Substitutions in a nanobody against a UPF0235 protein

The target is UPF0235 protein CVU57_23685 from an unclassified deltaproteobacterium, possibly a single domain of it: MAGKDGDTYRIKITAPPVEGKANHALIDYLSGILEVPKGNVQIVSGESSRMKTLRIAGRSLKEIHERLDAAML

The starting nanobody (VHH) is: QVQLVESGGGLVQAGGSLRLSCAASGRTISAYVVGWFRQAPGKERDIVAAIKRNDGRTYYADSVKGRFTISRDNAKNTVYLQMNSLKPEDTAVYYCNAIRYDRRRFELDNSWGQGTQVTVSS

Structure prediction before any mutation:
Amino acid sequence: MAGKDGDTYRIKITAPPVEGKANHALIDYLSGILEVPKGNVQIVSGESSRMKTLRIAGRSLKEIHERLDAAML
Amino acid sequence: QVQLVESGGGLVQAGGSLRLSCAASGRTISAYVVGWFRQAPGKERDIVAAIKRNDGRTYYADSVKGRFTISRDNAKNTVYLQMNSLKPEDTAVYYCNAIRYDRRRFELDNSWGQGTQVTVSS
Repeated sequence: MAGKDGDTYRIKITAPPVEGKANHALIDYLSGILEVPKGNVQIVSGESSRMKTLRIAGRSLKEIHERLDAAML
Repeated sequence: QVQLVESGGGLVQAGGSLRLSCAASGRTISAYVVGWFRQAPGKERDIVAAIKRNDGRTYYADSVKGRFTISRDNAKNTVYLQMNSLKPEDTAVYYCNAIRYDRRRFELDNSWGQGTQVTVSS
């Protein structure tokens, strides 16, 4: 379940364990989709595991849903 | 989880062409946004092109617009990158990425392939 704490939300991501450059590329991609600065998308746990948690700031939960849905249409 | 296997890389002279394939298994590729990324030695992994799941809308990095074309063949569960007018600066390992947003679970399902080397000689 996504947490809400002011303007920040947590989303889980499943992925094979990958090195940091693959994680950076993913963060860059997601920040572009969400139209937020790269620093507003951070891996906050599980960086080297199959289940990671991302912290997303700078957008409302509704906007995050809409932008992710639109990107995946 | 979707598994991705890239192929089609190799050595090519500047001005030449290659077609990369990203074959998916385990899940239907059309359920994902699929992207090609590339990583040169000592550089970050950068997006090259992407194709959306529903309408097939595409995105291209400025450095490859007009030269590269991403496409999807749902019957073969495969995404392609046609690379024309290749330049030495296109030399990199090319990775396929598939990502899907599960709204009900508020989760992202993300997978990378193992990569395929493209080397463009001058």

The site comprises a target strand running from Y9 to T14, the loop after it, and two helical stretches, K21 to I33 and L61 to M72. The nanobody's CDR3 pairs with the strand and reaches both helices, its framework lies against the first helix, and CDR1 and CDR2 meet the target's C-terminal end. Numbering is sequential along each chain and follows no antibody scheme.

All structures and effects on binding are a model's predictions, presumably reasonable but not measured. Each step makes one or more substitutions in the template, the best design up to that point, and is compared with it.

The first step, I99L in CDR3, gives a much better predicted binder and becomes the template. Leucine lies against the target's Y29 and M72, just as isoleucine does, while the binder's Y101 and F106 give up some contacts. The contacts do not explain the gain, though moving the branch point away from the backbone may ease the fit between the helices.

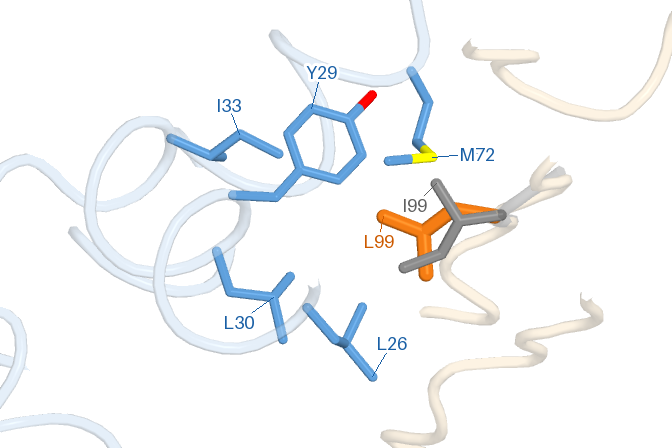
I99L near target Y29, L30 and M72, with the old side chain gray, the new one orange and target residues blue. The close-ups each come from a single predicted structure, whose polar contacts are dashed; the text counts only contacts that most of the models share.

D55E/Y101N/L108D is predicted to be strongly deleterious, and the model cannot place the variant reliably. In the template, D55 of CDR2 only grazes target L73. In CDR3, Y101 covers target H65, L68, D69 and M72 and hydrogen-bonds to H65, while L108 rests on target I13 and L30. Shrinking the ring and putting a charge among hydrophobic residues are both plausible causes.

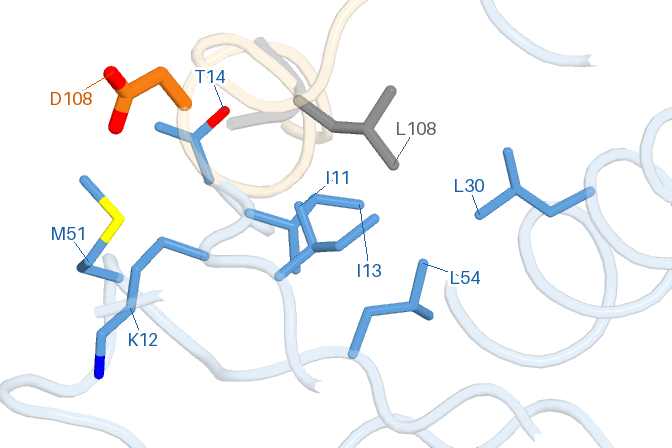
L108D, laid onto the template's pose, near target I11, K12, I13, T14 and L30.

A50I/L108A/N110D also makes a far poorer predicted binder, with no dependable pose. A50 of CDR2 is at the edge of target Y29. L108 and N110 hydrogen-bond through their backbones to the target strand, and N110 lies against target I13 and L26. Alanine would remove most of the leucine's packing and aspartate would bring charge to a nonpolar patch, but the effects cannot be separated.

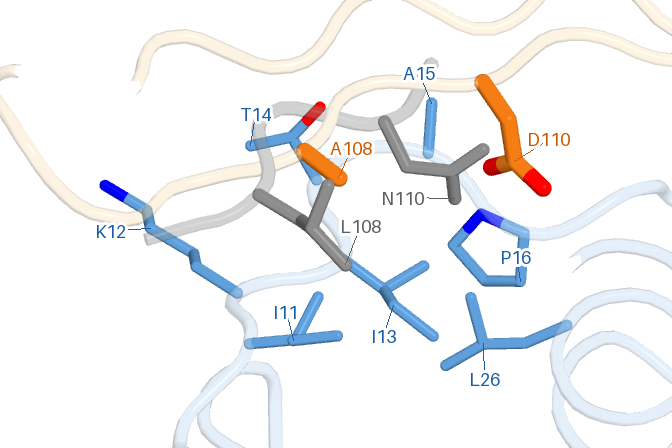
L108A and N110D beside target I11 to P16 and L26.

N110T alone is predicted to be beneficial and is carried forward. Threonine keeps the backbone pairing with target T14 and the contacts with I13 and L26, and adds A15. A small β-branched residue favors strand geometry, and its methyl group probably suits this patch better than an amide. Elsewhere, the binder's K52 gains a hydrogen bond to the backbone of target A70, while R53 loses one to that of M72.

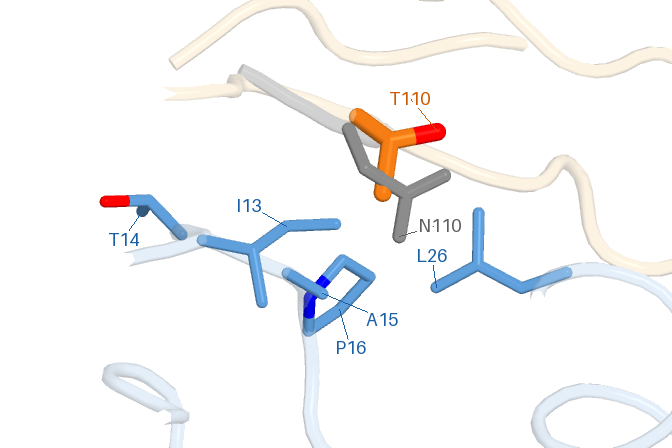
N110T with target I13, T14, A15, P16 and L26.

The next step, D109E in CDR3, is predicted to be neutral, so the template stays. Either acid makes only glancing contact with target T14. Lying between L108 and T110 in a strand, this side chain presumably points away from the surface they cover.

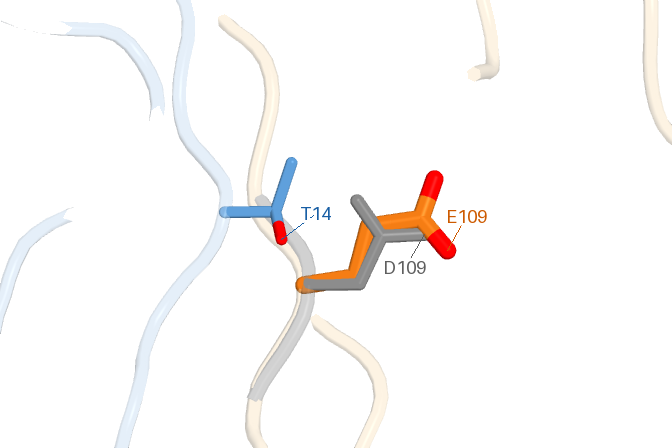
D109E next to target T14.

R105L, also in CDR3, leaves predicted binding about the same and is not kept. Neither arginine nor leucine makes lasting contact with the target, which may be why removing the charge matters so little.

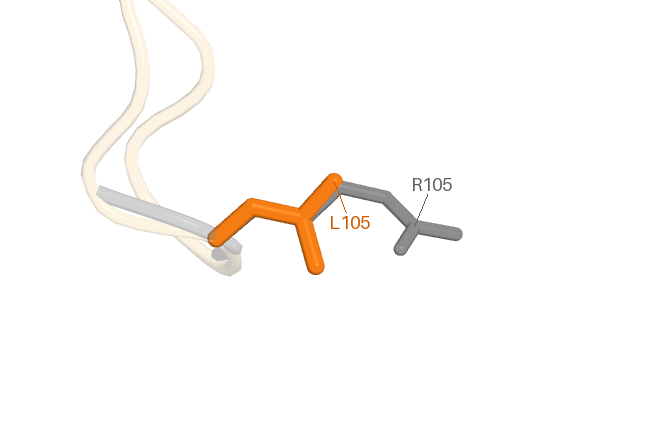
R105L, with no target residue close enough to be drawn.

In CDR1, V33M is predicted to be neutral and is set aside. Valine contacts target M72, and the longer methionine reaches Y29 and A71 as well. There is room here for a flexible hydrophobic chain, but the added contact brings no evident gain.

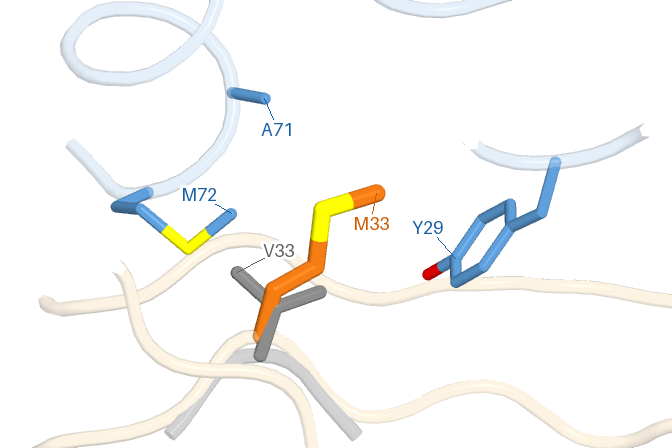
V33M among target Y29, A71 and M72.

K52F/N54P/E107D yields a much poorer predicted binder. In CDR2, phenylalanine still touches target A71 but loses the lysine's hydrogen bond to A70 and its contact with L73. Proline keeps the asparagine's contact with L73, and D107 in CDR3 settles against target K12. The binder's R53 also loses its backbone hydrogen bond with target M72, suggesting that the ring or the proline disturbs CDR2, although neither is tested alone.

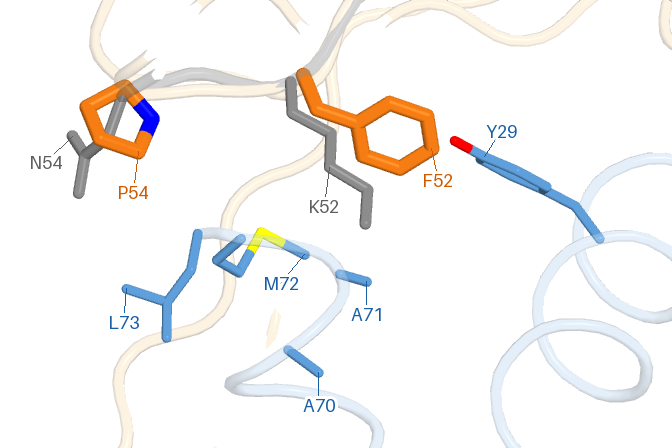
K52F and N54P near target Y29 and A70 to L73.

For K52W/L99W/L108H, the predicted effect is severely deleterious, and no reliable complex emerges. In the template, K52 meets the target's C-terminal end, L99 sits against target Y29 and M72, and L108 against I11, I13 and L30. The tryptophans may crowd the interface, and histidine is a polar substitute for leucine on such a hydrophobic surface. Any of them could contribute.

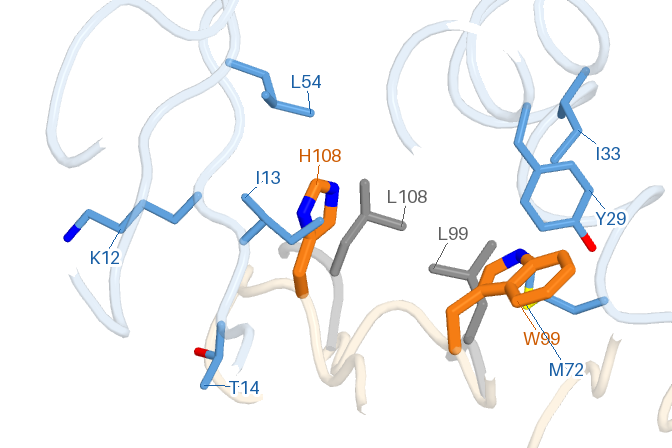
L108H and L99W, laid onto the template's pose, near target K12, I13, T14, Y29, I33 and M72.

E107S is predicted to be neutral, and the template is unchanged. Glutamate only brushes target I11 and K12, while serine lies against K12. Despite the nearby lysine, the binder does not seem to need a negative charge here.

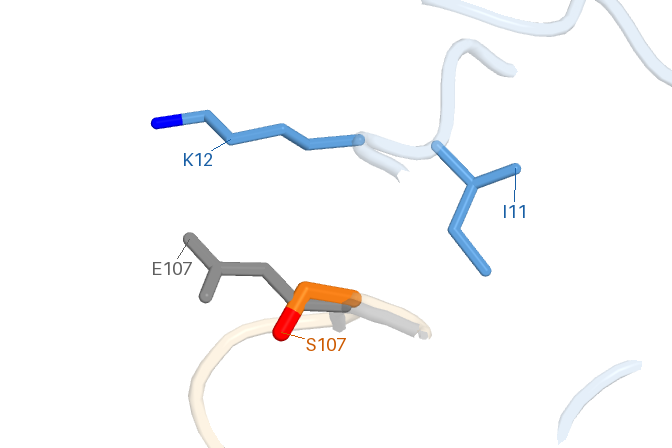
E107S beside target I11 and K12.

With T110L, the design is a far poorer predicted binder. Leucine retains the backbone pairing with target T14 and contact with I13 and A15, but loses L26, and the framework's F37 comes away from target A25. The likely reading is that this space suits a compact side chain and that leucine's bulk shifts the surrounding packing. Greater hydrophobicity is not enough.

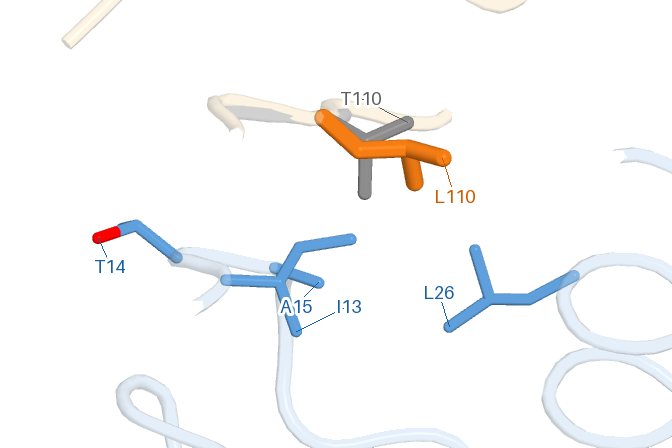
T110L with target I13, T14, A15 and L26.

R53L/Y101F/E107D is predicted to be highly deleterious. Leucine at 53 loses the arginine's packing and backbone hydrogen bond with target M72. Phenylalanine at 101 stays on the C-terminal helix but, lacking the hydroxyl, loses the hydrogen bond to H65, and it no longer reaches I11. D107 contacts target K12, while the framework's E44 loses a salt bridge with target K21. Since 107 tolerates serine, the other two substitutions are the likelier causes.

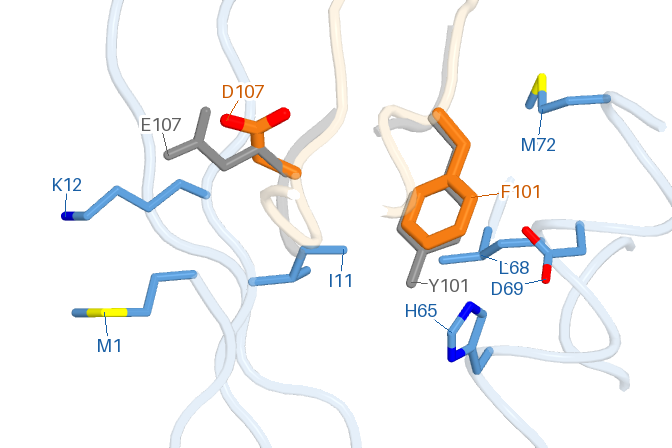
Y101F and E107D near target I11, K12, H65, L68, D69 and M72.

N97G, at the base of CDR3, gives a much poorer predicted binder. Asparagine only skims target Y29, and glycine makes no stable contact. Indirectly, the binder's F37 loses target Y29 and T110 loses A15. This suggests that N97 supports neighboring binder residues, or that glycine loosens the base of the loop.

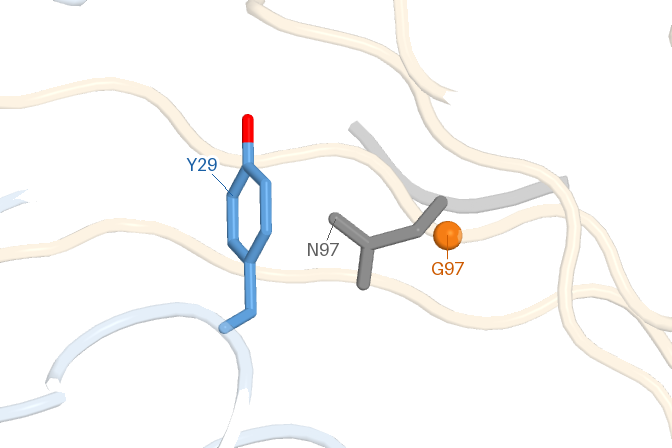
N97G near target Y29.

The combination N54M/Y101W/L108M is predicted to be strongly deleterious. M54 keeps the contact with target L73. W101 covers the same residues as tyrosine but hydrogen-bonds to target D69 instead of H65. M108 preserves the strand pairing and trades target I11 for L68. Such modest contact changes do not account for so large a loss, and no single substitution can be blamed.

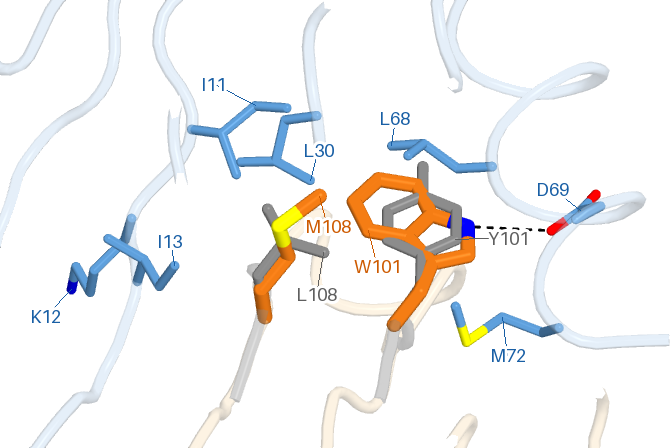
L108M and Y101W among target I11, I13, L30, L68, D69 and M72.

V33I/Y101R/L108F is likewise a far poorer predicted binder, and its position on the target is uncertain. The template's V33 contacts target M72, and isoleucine is a small change at a position that accepts methionine. More suspect are the charge replacing the Y101 ring over target L68 and M72, and the rigid ring replacing L108 against target I11, I13 and L30.

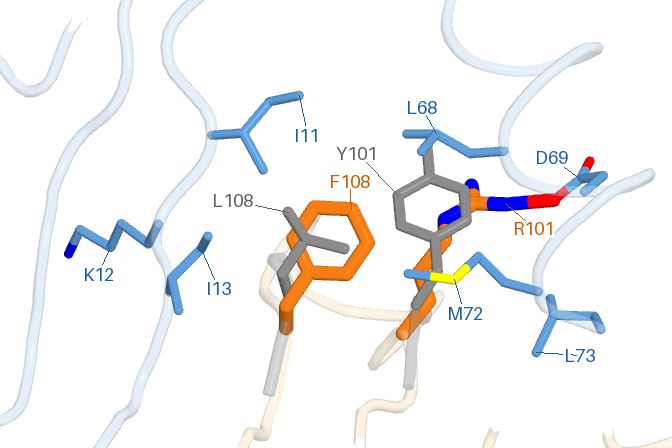
L108F and Y101R near target I11, I13, L68, D69 and M72.

V33M/K52G/D109E produces a better predicted binder, which becomes the template. M33 contacts target Y29, I33 and A71, where valine contacts M72. G52 gives up the lysine's hydrogen bond to target A70 and only grazes A71 and L73, and E109 remains peripheral. V33M and D109E are each neutral alone, which points to K52G or to the combination. Removing the lysine may let methionine settle toward target I33, but K52G is not tested by itself.

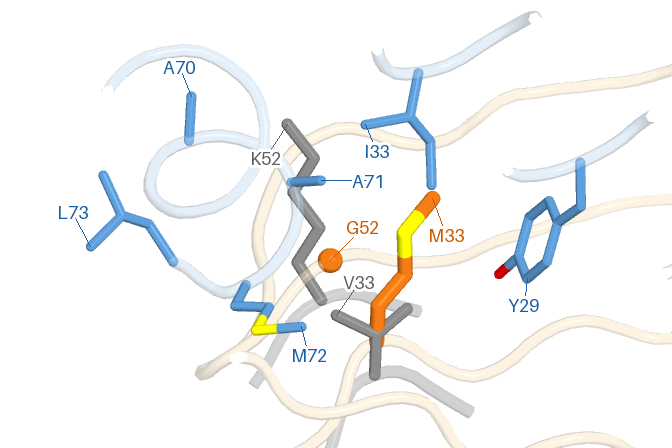
V33M and K52G with target Y29, I33 and A70 to L73.

R100S in CDR3 is predicted to be neutral and is not adopted. Both side chains make only marginal contact with target M72. The binder's M33 loses its contact with target I33 at no clear cost, so that contact is unlikely to be the whole explanation for the preceding gain.

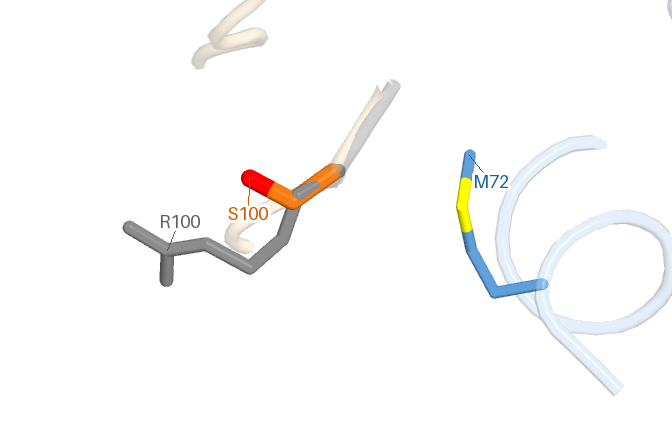
R100S beside target M72.

The best design overall carries V33M/K52G/I99L/D109E/N110T and is a much better predicted binder than the start, with a confidently modelled interface: QVQLVESGGGLVQAGGSLRLSCAASGRTISAYMVGWFRQAPGKERDIVAAIGRNDGRTYYADSVKGRFTISRDNAKNTVYLQMNSLKPEDTAVYYCNALRYDRRRFELETSWGQGTQVTVSS

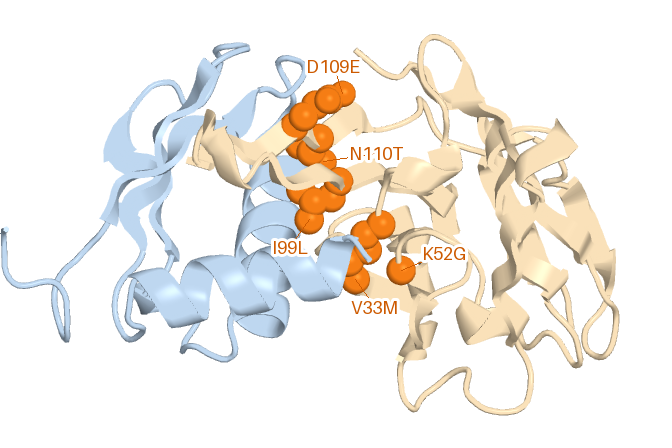
The whole final complex, with the target pale blue, the binder pale orange and side chains that differ from the start as orange spheres.

The predictions favor a CDR3 that pairs its backbone with target K12 and T14 and fits closely into the hydrophobic surface between strand and helices. The clearest preferences are leucine at binder position 99, against target Y29, L30 and M72, and compact threonine at 110, against I13, A15 and L26. L108 on target I11, I13 and L30, and Y101 on the C-terminal helix with its hydrogen bond to H65, are worth keeping: every variant replacing either is a much poorer predicted binder, though always with other substitutions present.

Around this core, the model places the binder's F106 against target Y9 to I11, L61, I64 and H65, R103 in a salt bridge with target D69, and R53 on target M72. Framework residues F37, Q39, E44, R45, I47 and W112 cover the first helix. Apart from R53 in one combination, these are not varied. Methionine at 33 with glycine at 52 is favored in the presence of E109, while 100, 105, 107 and 109 each tolerate the single substitution tried.

The predictions argue against leucine's bulk at 110 and glycine at 97. Less certainly, since the evidence comes from combinations, they also disfavor charge at 101, 108 or 110, large rings at 52, 99 or 108, and proline at 54.